# Side-chain changes in a minibinder against a MaoC-like protein

Target, a MaoC-like protein from Actinomycetes (possibly one domain of it): MKTYANLAEFESATGHELGPTDWVEVGQERINLFADATDDHQWIHVDPLRAKDGPFGGTIAHGLLTLSLLPRFMHELYSVEGVKMAINYGFNKARFITPVAVGAKIRASARVEQVTRVGDAVQATLITTIDIDGATKPAAVVESIVRYVG

Starting minibinder, 94 residues: MRKMKVVFVDTGLNHLENKGIKYVLVNQAIFFELENGDRLLHIVEFLTLKKDLTKERLKRIAISEFKRAAKRGGNKFTEEDKEMIEKYIDEVEI

Computed backbone of the complex, before any changes:
Amino acid sequence: MKTYANLAEFESATGHELGPTDWVEVGQERINLFADATDDHQWIHVDPLRAKDGPFGGTIAHGLLTLSLLPRFMHELYSVEGVKMAINYGFNKARFITPVAVGAKIRASARVEQVTRVGDAVQATLITTIDIDGATKPAAVVESIVRYVG
Amino acid sequence: MRKMKVVFVDTGLNHLENKGIKYVLVNQAIFFELENGDRLLHIVEFLTLKKDLTKERLKRIAISEFKRAAKRGGNKFTEEDKEMIEKYIDEVEI
Repeated sequence: MKTYANLAEFESATGHELGPTDWVEVGQERINLFADATDDHQWIHVDPLRAKDGPFGGTIAHGLLTLSLLPRFMHELYSVEGVKMAINYGFNKARFITPVAVGAKIRASARVEQVTRVGDAVQATLITTIDIDGATKPAAVVESIVRYVG
Repeated sequence: MRKMKVVFVDTGLNHLENKGIKYVLVNQAIFFELENGDRLLHIVEFLTLKKDLTKERLKRIAISEFKRAAKRGGNKFTEEDKEMIEKYIDEVEI
């Protein structure tokens, strides 16, 4: 957990490496809740009996579920004190590399790629790598944009 | 319907084999921008046999799925958006 005392300190964060977070287990109950929330009930996510005989040996998380955990990971990676609002402004890139099998543990590390001032706001681009415990390749690599109004 | 435009498409292919059968898990991240500057993301995810995977099929599925999603969201899908999706998918290595 890295804490920036104020927005001015965060403006100097370019190149900082953050994390890793603690591991988060992605269980079938979480996958099922996500399927219901997104109306994506493809058998590869929600049918363990069929998925057991499939190419993954079991169900997998939606790629979007893995991405949806990004705010949780960011809250664990760092904070900026003294800001009025932090806005998840968007994404430049999201690459899904390795499927996250049911019961797998994932965690995130990030690099602050760029911090710039945009009017009265400070905008950060972060590159986040989401790793899978025991895997040689990450689950996903994401470039995201956060804007702080302060 | 609200104006939007597709700005970027990233296609990920995860090749897998089980019991001699070759599969590909496809993830297509379609980024689009609304008139107000908001940048949003739609993901198309599906499993296919490797033998059935072609650039034409990737384009057809991405365009069909995104056109449906855009309509549900009240967003106008244009020929320029179709061409942008096709351009990025042409760069995919199968």

The binder faced the target with three strands. One part of the site was a target strand carrying Phe91 through Phe96. The other consisted of loops and helices, with hydrophobic Trp43, Ile44, Pro55, Phe56 and Leu64 alongside polar Asp40, Gln42 and His45.

All structures and shifts in binding described here were computed, and none was checked by experiment. Each round changed the best design so far, called the template.

## 1. N27V

Binder Asn27, on strand 2, rested against target Phe96. By the model's reckoning, N27V made a far weaker binder than the template. No reliable bound structure emerged, but the position may need a polar amide or dislike branching near the backbone.

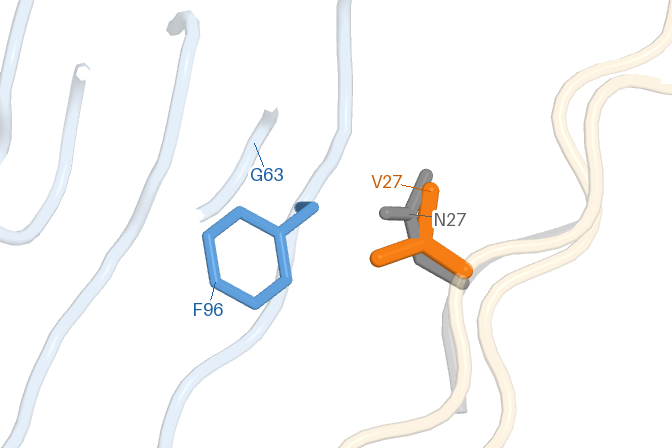
N27V near target Gly63 and Phe96, with the old side chain gray, the new one orange and target residues blue. The close-ups each come from a single predicted structure, whose polar contacts are dashed; a bond that most other predictions lack is treated as absent in the text.

## 2. A29S and E45D

Binder Ala29 grazed target Ala94. Binder Glu45, on strand 3, hydrogen-bonded to target His45 and the Gly63 backbone, made a backbone hydrogen bond with Gln42, and lay near the like-charged Asp40. The pair was a large predicted loss for binding. The complex could not be modelled reliably; shorter aspartate may have fallen short of glutamate's partners, though serine could share the blame.

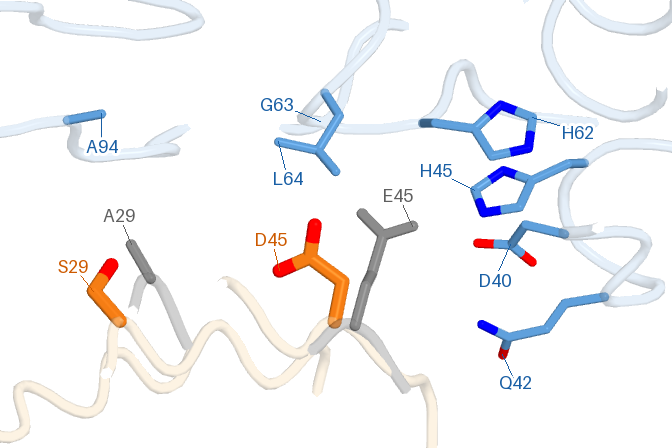
E45D and A29S with target Asp40, Gln42, His45, Gly63 and Ala94.

## 3. I43M and F46H

On binder strand 3, Ile43 lay against target Leu64 and Phe96, while Phe46 brushed Gln42. This set was predicted to underperform the template badly. Its placement was uncertain. Both old residues favor strands, so replacing them perhaps unsettled strand 3.

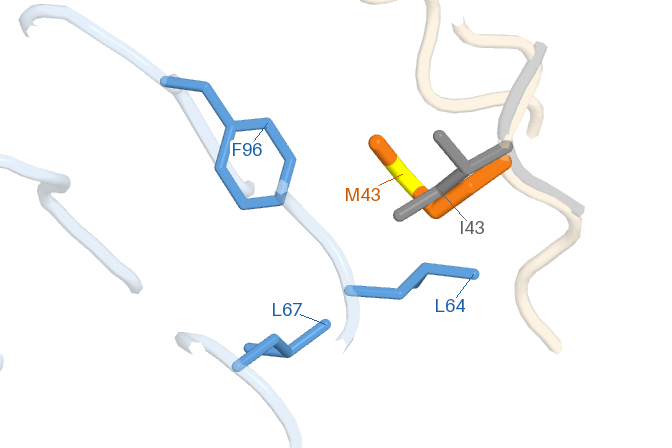
I43M beside target Leu64, Leu67 and Phe96.

## 4. F31L

Binder Phe31, on strand 2, covered target Phe91, Asn92 and Lys93. The model rated F31L about as good a binder as the template, which was retained. Leucine only skimmed Phe91 and Asn92, suggesting that the ring's broader contact brought little net benefit.

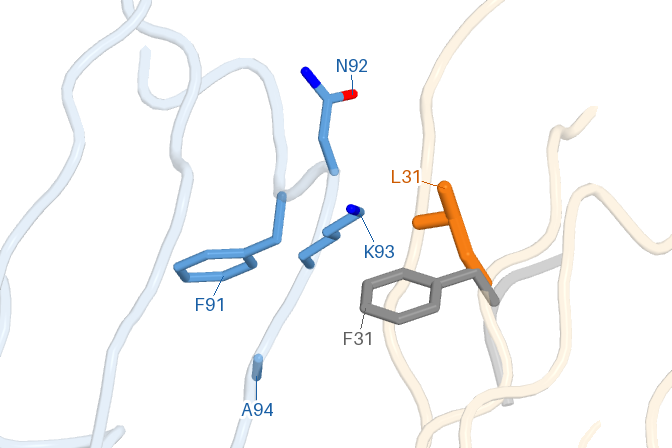
F31L beside target Phe91, Asn92, Lys93 and Ala94.

## 5. N18M and E45K

Binder Asn18, on strand 1, hydrogen-bonded to the backbone of target Asp53 and Gly54 and touched Gly54 and Pro55. Binder Glu45 engaged target Gln42, His45 and Gly63. As computed, the changes were a heavy loss for binding. No dependable complex resulted. Methionine lacks asparagine's hydrogen-bonding groups and lysine cannot accept hydrogen bonds as glutamate does, so either could have outweighed any attraction to target Asp40.

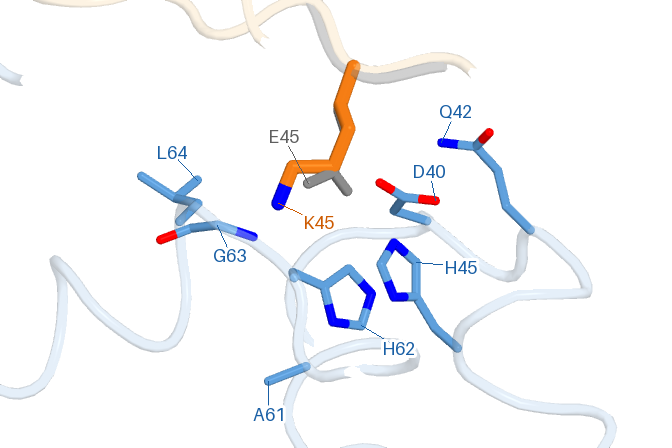
E45K, with the variant laid onto the template's pose, near target Asp40, Gln42, His45 and Gly63.

## 6. N14F and L47T

Binder Asn14, on strand 1, hydrogen-bonded to the target's Ile97 backbone and touched Pro99. Binder Leu47, on strand 3, nestled among target Trp43, Ile44, Pro55 and Phe56. In predicted standing, this set fell far below the template. Its contacts were unresolved, but a lost hydrogen bond and an underfilled hydrophobic patch were both plausible causes.

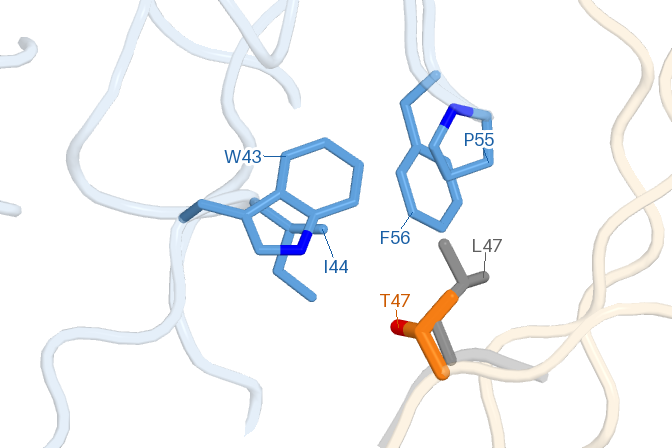
L47T among target Trp43, Ile44, Pro55 and Phe56.

## 7. L47W

Here binder Leu47 changed alone, at its contact with target Trp43, Ile44, Pro55 and Phe56. The model judged L47W a much weaker binder than the template. It found no convincing arrangement, possibly because the indole was too bulky for this patch.

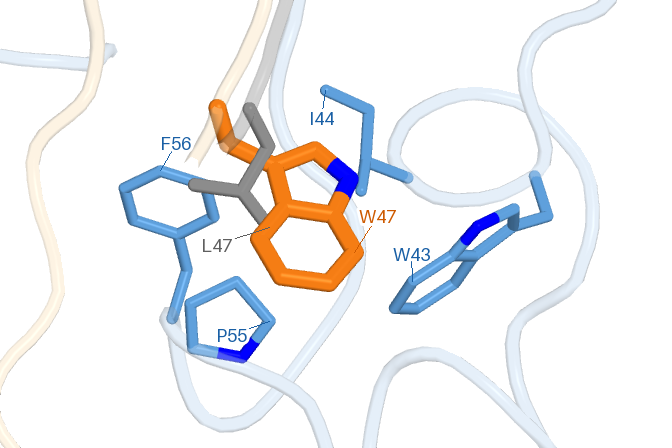
L47W among target Trp43, Ile44, Pro55 and Phe56.

## 8. F46N

Binder Phe46 made only glancing contact with target Gln42. F46N was a predicted loss for binding. The binder's placement became uncertain, which so slight a contact did not explain. Phenylalanine may instead have supported the binder's own fold.

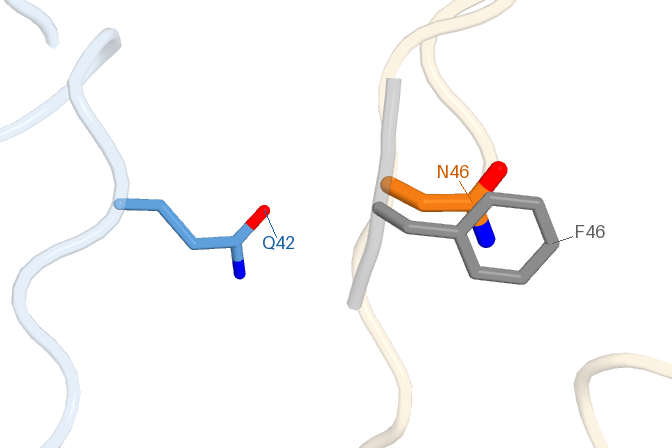
F46N near target Gln42.

## 9. L25I and N27V

On binder strand 2, Leu25 met target Phe56 and Pro99, and Asn27 met Phe96. The set was computed to trail the template by a wide margin. No trustworthy complex emerged. Since N27V alone had fared similarly, the effect of L25I remained unknown.

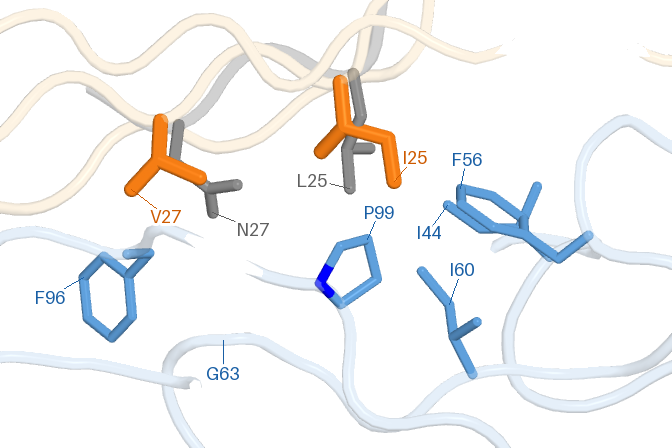
L25I and N27V with target Phe56, Ile60, Phe96 and Pro99.

## 10. L16V and N18H

On binder strand 1, Leu16 leaned on target Pro55 and Phe56, while Asn18 touched Pro55 and bonded to the Asp53 and Gly54 backbone. By the model's reckoning, this variant was a far stronger binder, and it became the template. Val16 and His18 kept the same partners, so the contacts did not explain the gain. A smaller aliphatic group and a hydrogen-bonding ring may together have fitted this loop better.

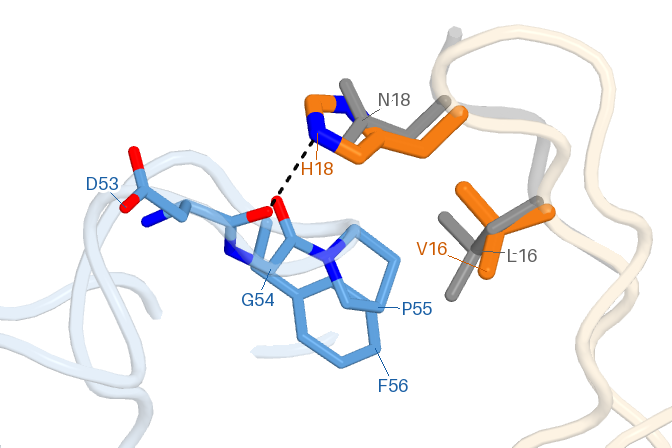
N18H and L16V along target Asp53, Gly54, Pro55 and Phe56.

## 11. I43F and R72L

In the new template, binder Ile43 touched target Phe96, while Arg72, on the binder's helix, had no lasting target contact. The pair amounted to a modelled loss for binding. Phe43 reached target Gly63, Leu64 and Phe96. The ring may have crowded them, or Leu72 may have affected the binder's fold.

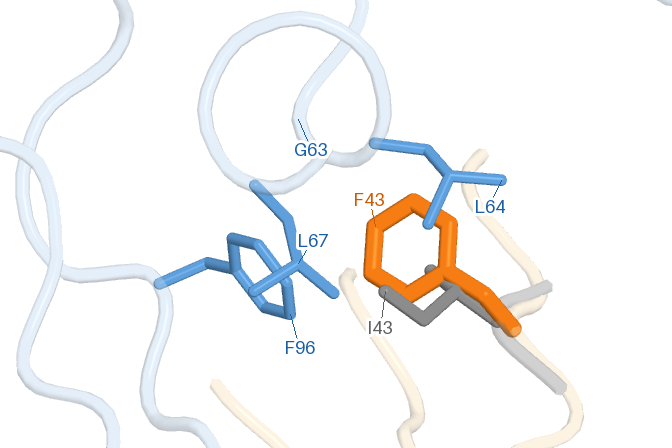
I43F with target Gly63, Leu64, Leu67 and Phe96.

## 12. D10R and F31W

Binder Asp10, on strand 1, formed a salt bridge with target Arg95, and binder Phe31 covered Phe91, Asn92 and Lys93. This set was predicted to underperform the template. Trp31 kept those partners, while Arg10 lay against the likewise positive Arg95. Repulsion was a likely cost, although tryptophan's bulk could also have mattered.

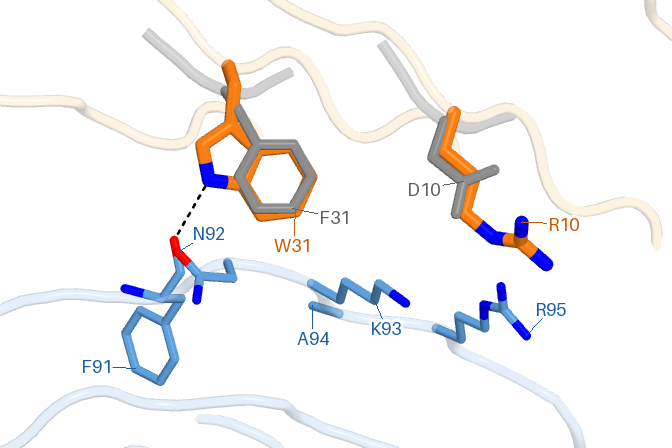
F31W and D10R along target Phe91 through Arg95.

## 13. F46W and L47F

Binder Phe46 brushed target Gln42, and binder Leu47 contacted Trp43, Ile44, Pro55 and Phe56. The model made this variant a weaker binder than the template. Both new rings kept those partners, and binder Lys19 gained a salt bridge with target Asp53. The contacts left the loss unexplained, though excess bulk at position 47 would agree with round 7.

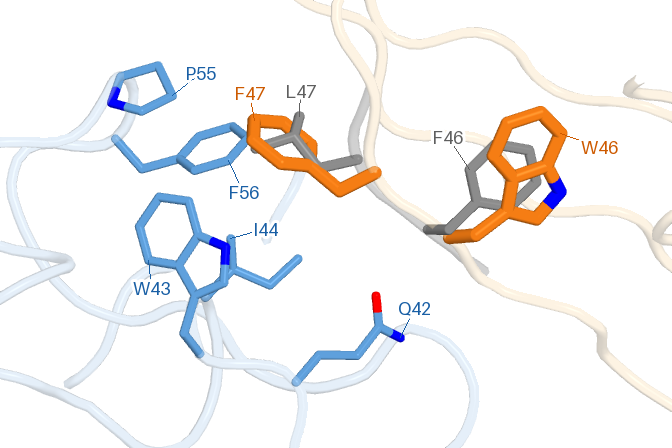
L47F and F46W with target Gln42, Trp43, Ile44, Pro55 and Phe56.

## 14. D38M

Binder Asp38, on strand 3, scarcely reached target Tyr89. D38M was a predicted gain for binding and was carried forward. Met38 packed against Tyr89, binder Asn36 and Arg39 gained backbone hydrogen bonds with that residue, and binder Phe31 reached target Ala94. A flexible nonpolar chain probably suited the aromatic ring better than a carboxylate did, helping the binder and target strands pair.

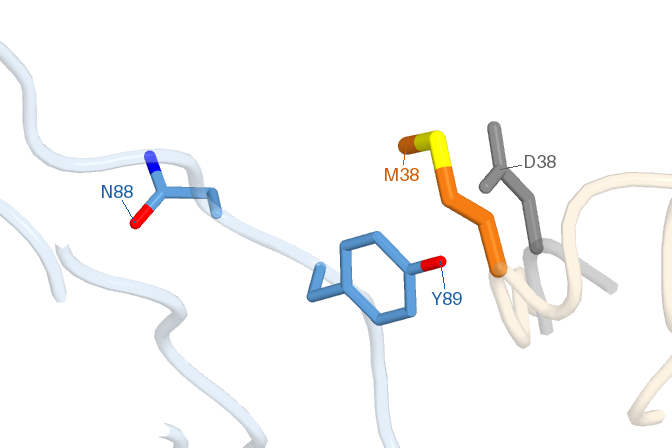
D38M beside target Asn88 and Tyr89.

## 15. F31V and I43V

Binder Phe31 now spanned target Phe91 through Ala94, and binder Ile43 touched Leu64 and Phe96. The set was predicted to outperform the template and replaced it. Val31 touched only Asn92, while Val43 kept its partners. Binder Phe8, Asp10 and Ala29 gained packing against target Lys93, Arg95 and Ala94, respectively, whereas binder Arg39 and Leu41 lost packing against Phe91 and Leu67. Smaller side chains may have let the sheet settle differently, but neither change was tested alone.

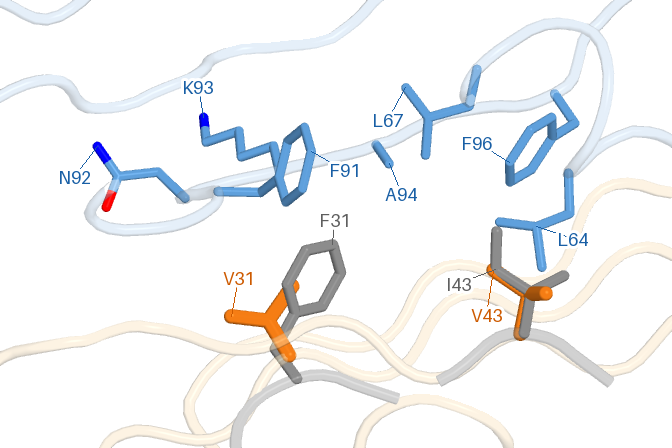
F31V and I43V with target Leu64, Phe91, Asn92, Lys93 and Phe96.

## 16. A29N and E45Q

Binder Ala29 sat on target Ala94. Binder Glu45 bonded with target Gln42, His45 and Gly63, touched His62 and remained near Asp40. As modelled, the variant bound more weakly than the template. Asn29 added a hydrogen bond to the Ala94 backbone and contact with Phe96. Gln45 kept the Gln42 and Gly63 bonds but lost both histidines, which perhaps cost more than relief from Asp40 repaid. Asn29 could also have contributed.

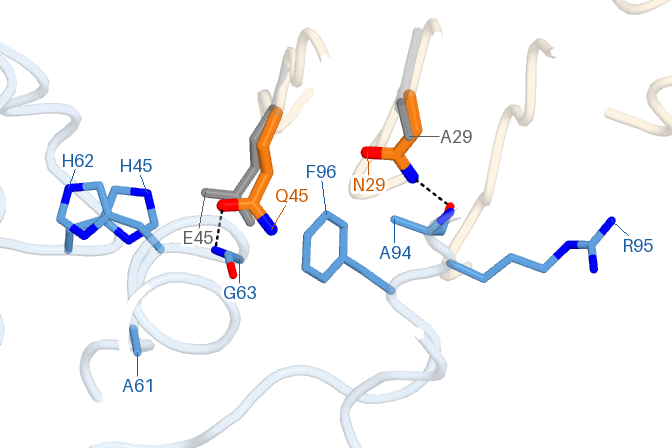
E45Q and A29N with target His45, His62, Gly63, Ala94 and Phe96.

## 17. D10H

Binder Asp10 both packed against target Arg95 and formed a salt bridge with it. D10H was a non-event for predicted binding and was not kept. His10 preserved the packing without the bridge, and binder Ala29 gained contact with target Phe96. The charge pair therefore seemed dispensable.

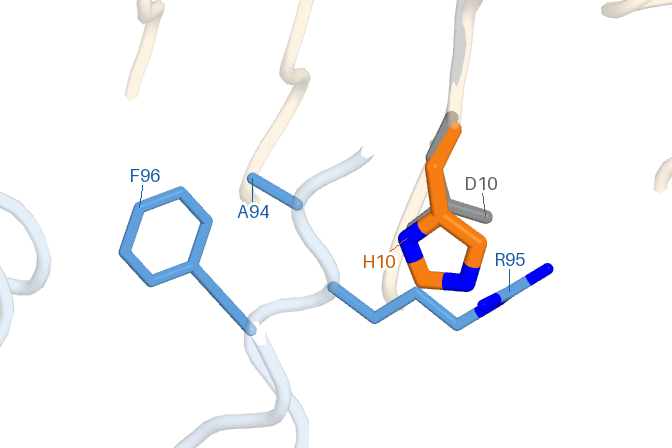
D10H near target Ala94, Arg95 and Phe96.

## 18. F8A and N27Q

Binder Phe8, on strand 1, lay on target Lys93, and binder Asn27 on Phe96. This set roughly matched the template in the prediction and was not adopted. Ala8 only grazed Asn92, while Gln27 retained Phe96. Binder Asp10 gained packing with target Ala94, and binder Val31 and Leu41 lost theirs with Asn92 and Ala94. Keeping an amide at position 27 may have sufficed, although opposing effects could have cancelled.

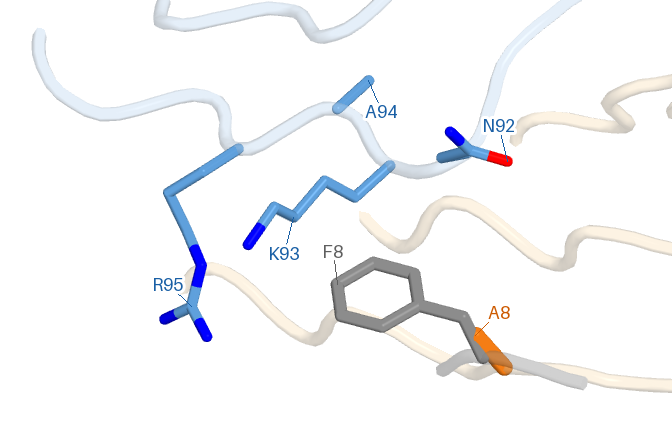
F8A near target Asn92, Lys93, Ala94 and Arg95.

## The best design and what the target favored

The best design came from round 15 and carried L16V, N18H, F31V, D38M and I43V. It was predicted to bind far better than the start, with a confidently modelled interface.

Final sequence: MRKMKVVFVDTGLNHVEHKGIKYVLVNQAIVFELENGMRLLHVVEFLTLKKDLTKERLKRIAISEFKRAAKRGGNKFTEEDKEMIEKYIDEVEI

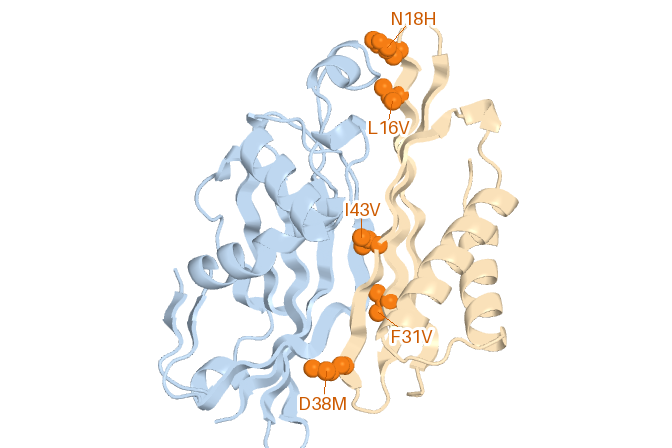
The final complex, with the target pale blue, the binder pale orange and side chains that differ from the start as orange spheres.

On the target's loop and helix side, the predictions favored medium-sized, aliphatic Leu47 against target Trp43, Ile44, Pro55 and Phe56, and Glu45 reaching target His45 and Gly63. They strongly preferred the binder pair Val16 and His18 along target Asp53 through Phe56. Binder Asn14 and Leu25 contacted target Pro99, but their individual importance was untested.

Along the target strand, they favored nonpolar Met38 against target Tyr89, with backbone pairing nearby, and an amide at binder position 27 against Phe96. Compact valines at binder positions 31 and 43 were preferred as a pair, while position 10 accepted aspartate or histidine opposite target Arg95.

The clearest binder changes to avoid were N27V, L47W and F46N, each a predicted loss alone. Less certainly, because the evidence came from paired changes, the predictions also disfavored replacing Glu45, or using threonine or phenylalanine at 47, methionine or phenylalanine at 43, or arginine at 10.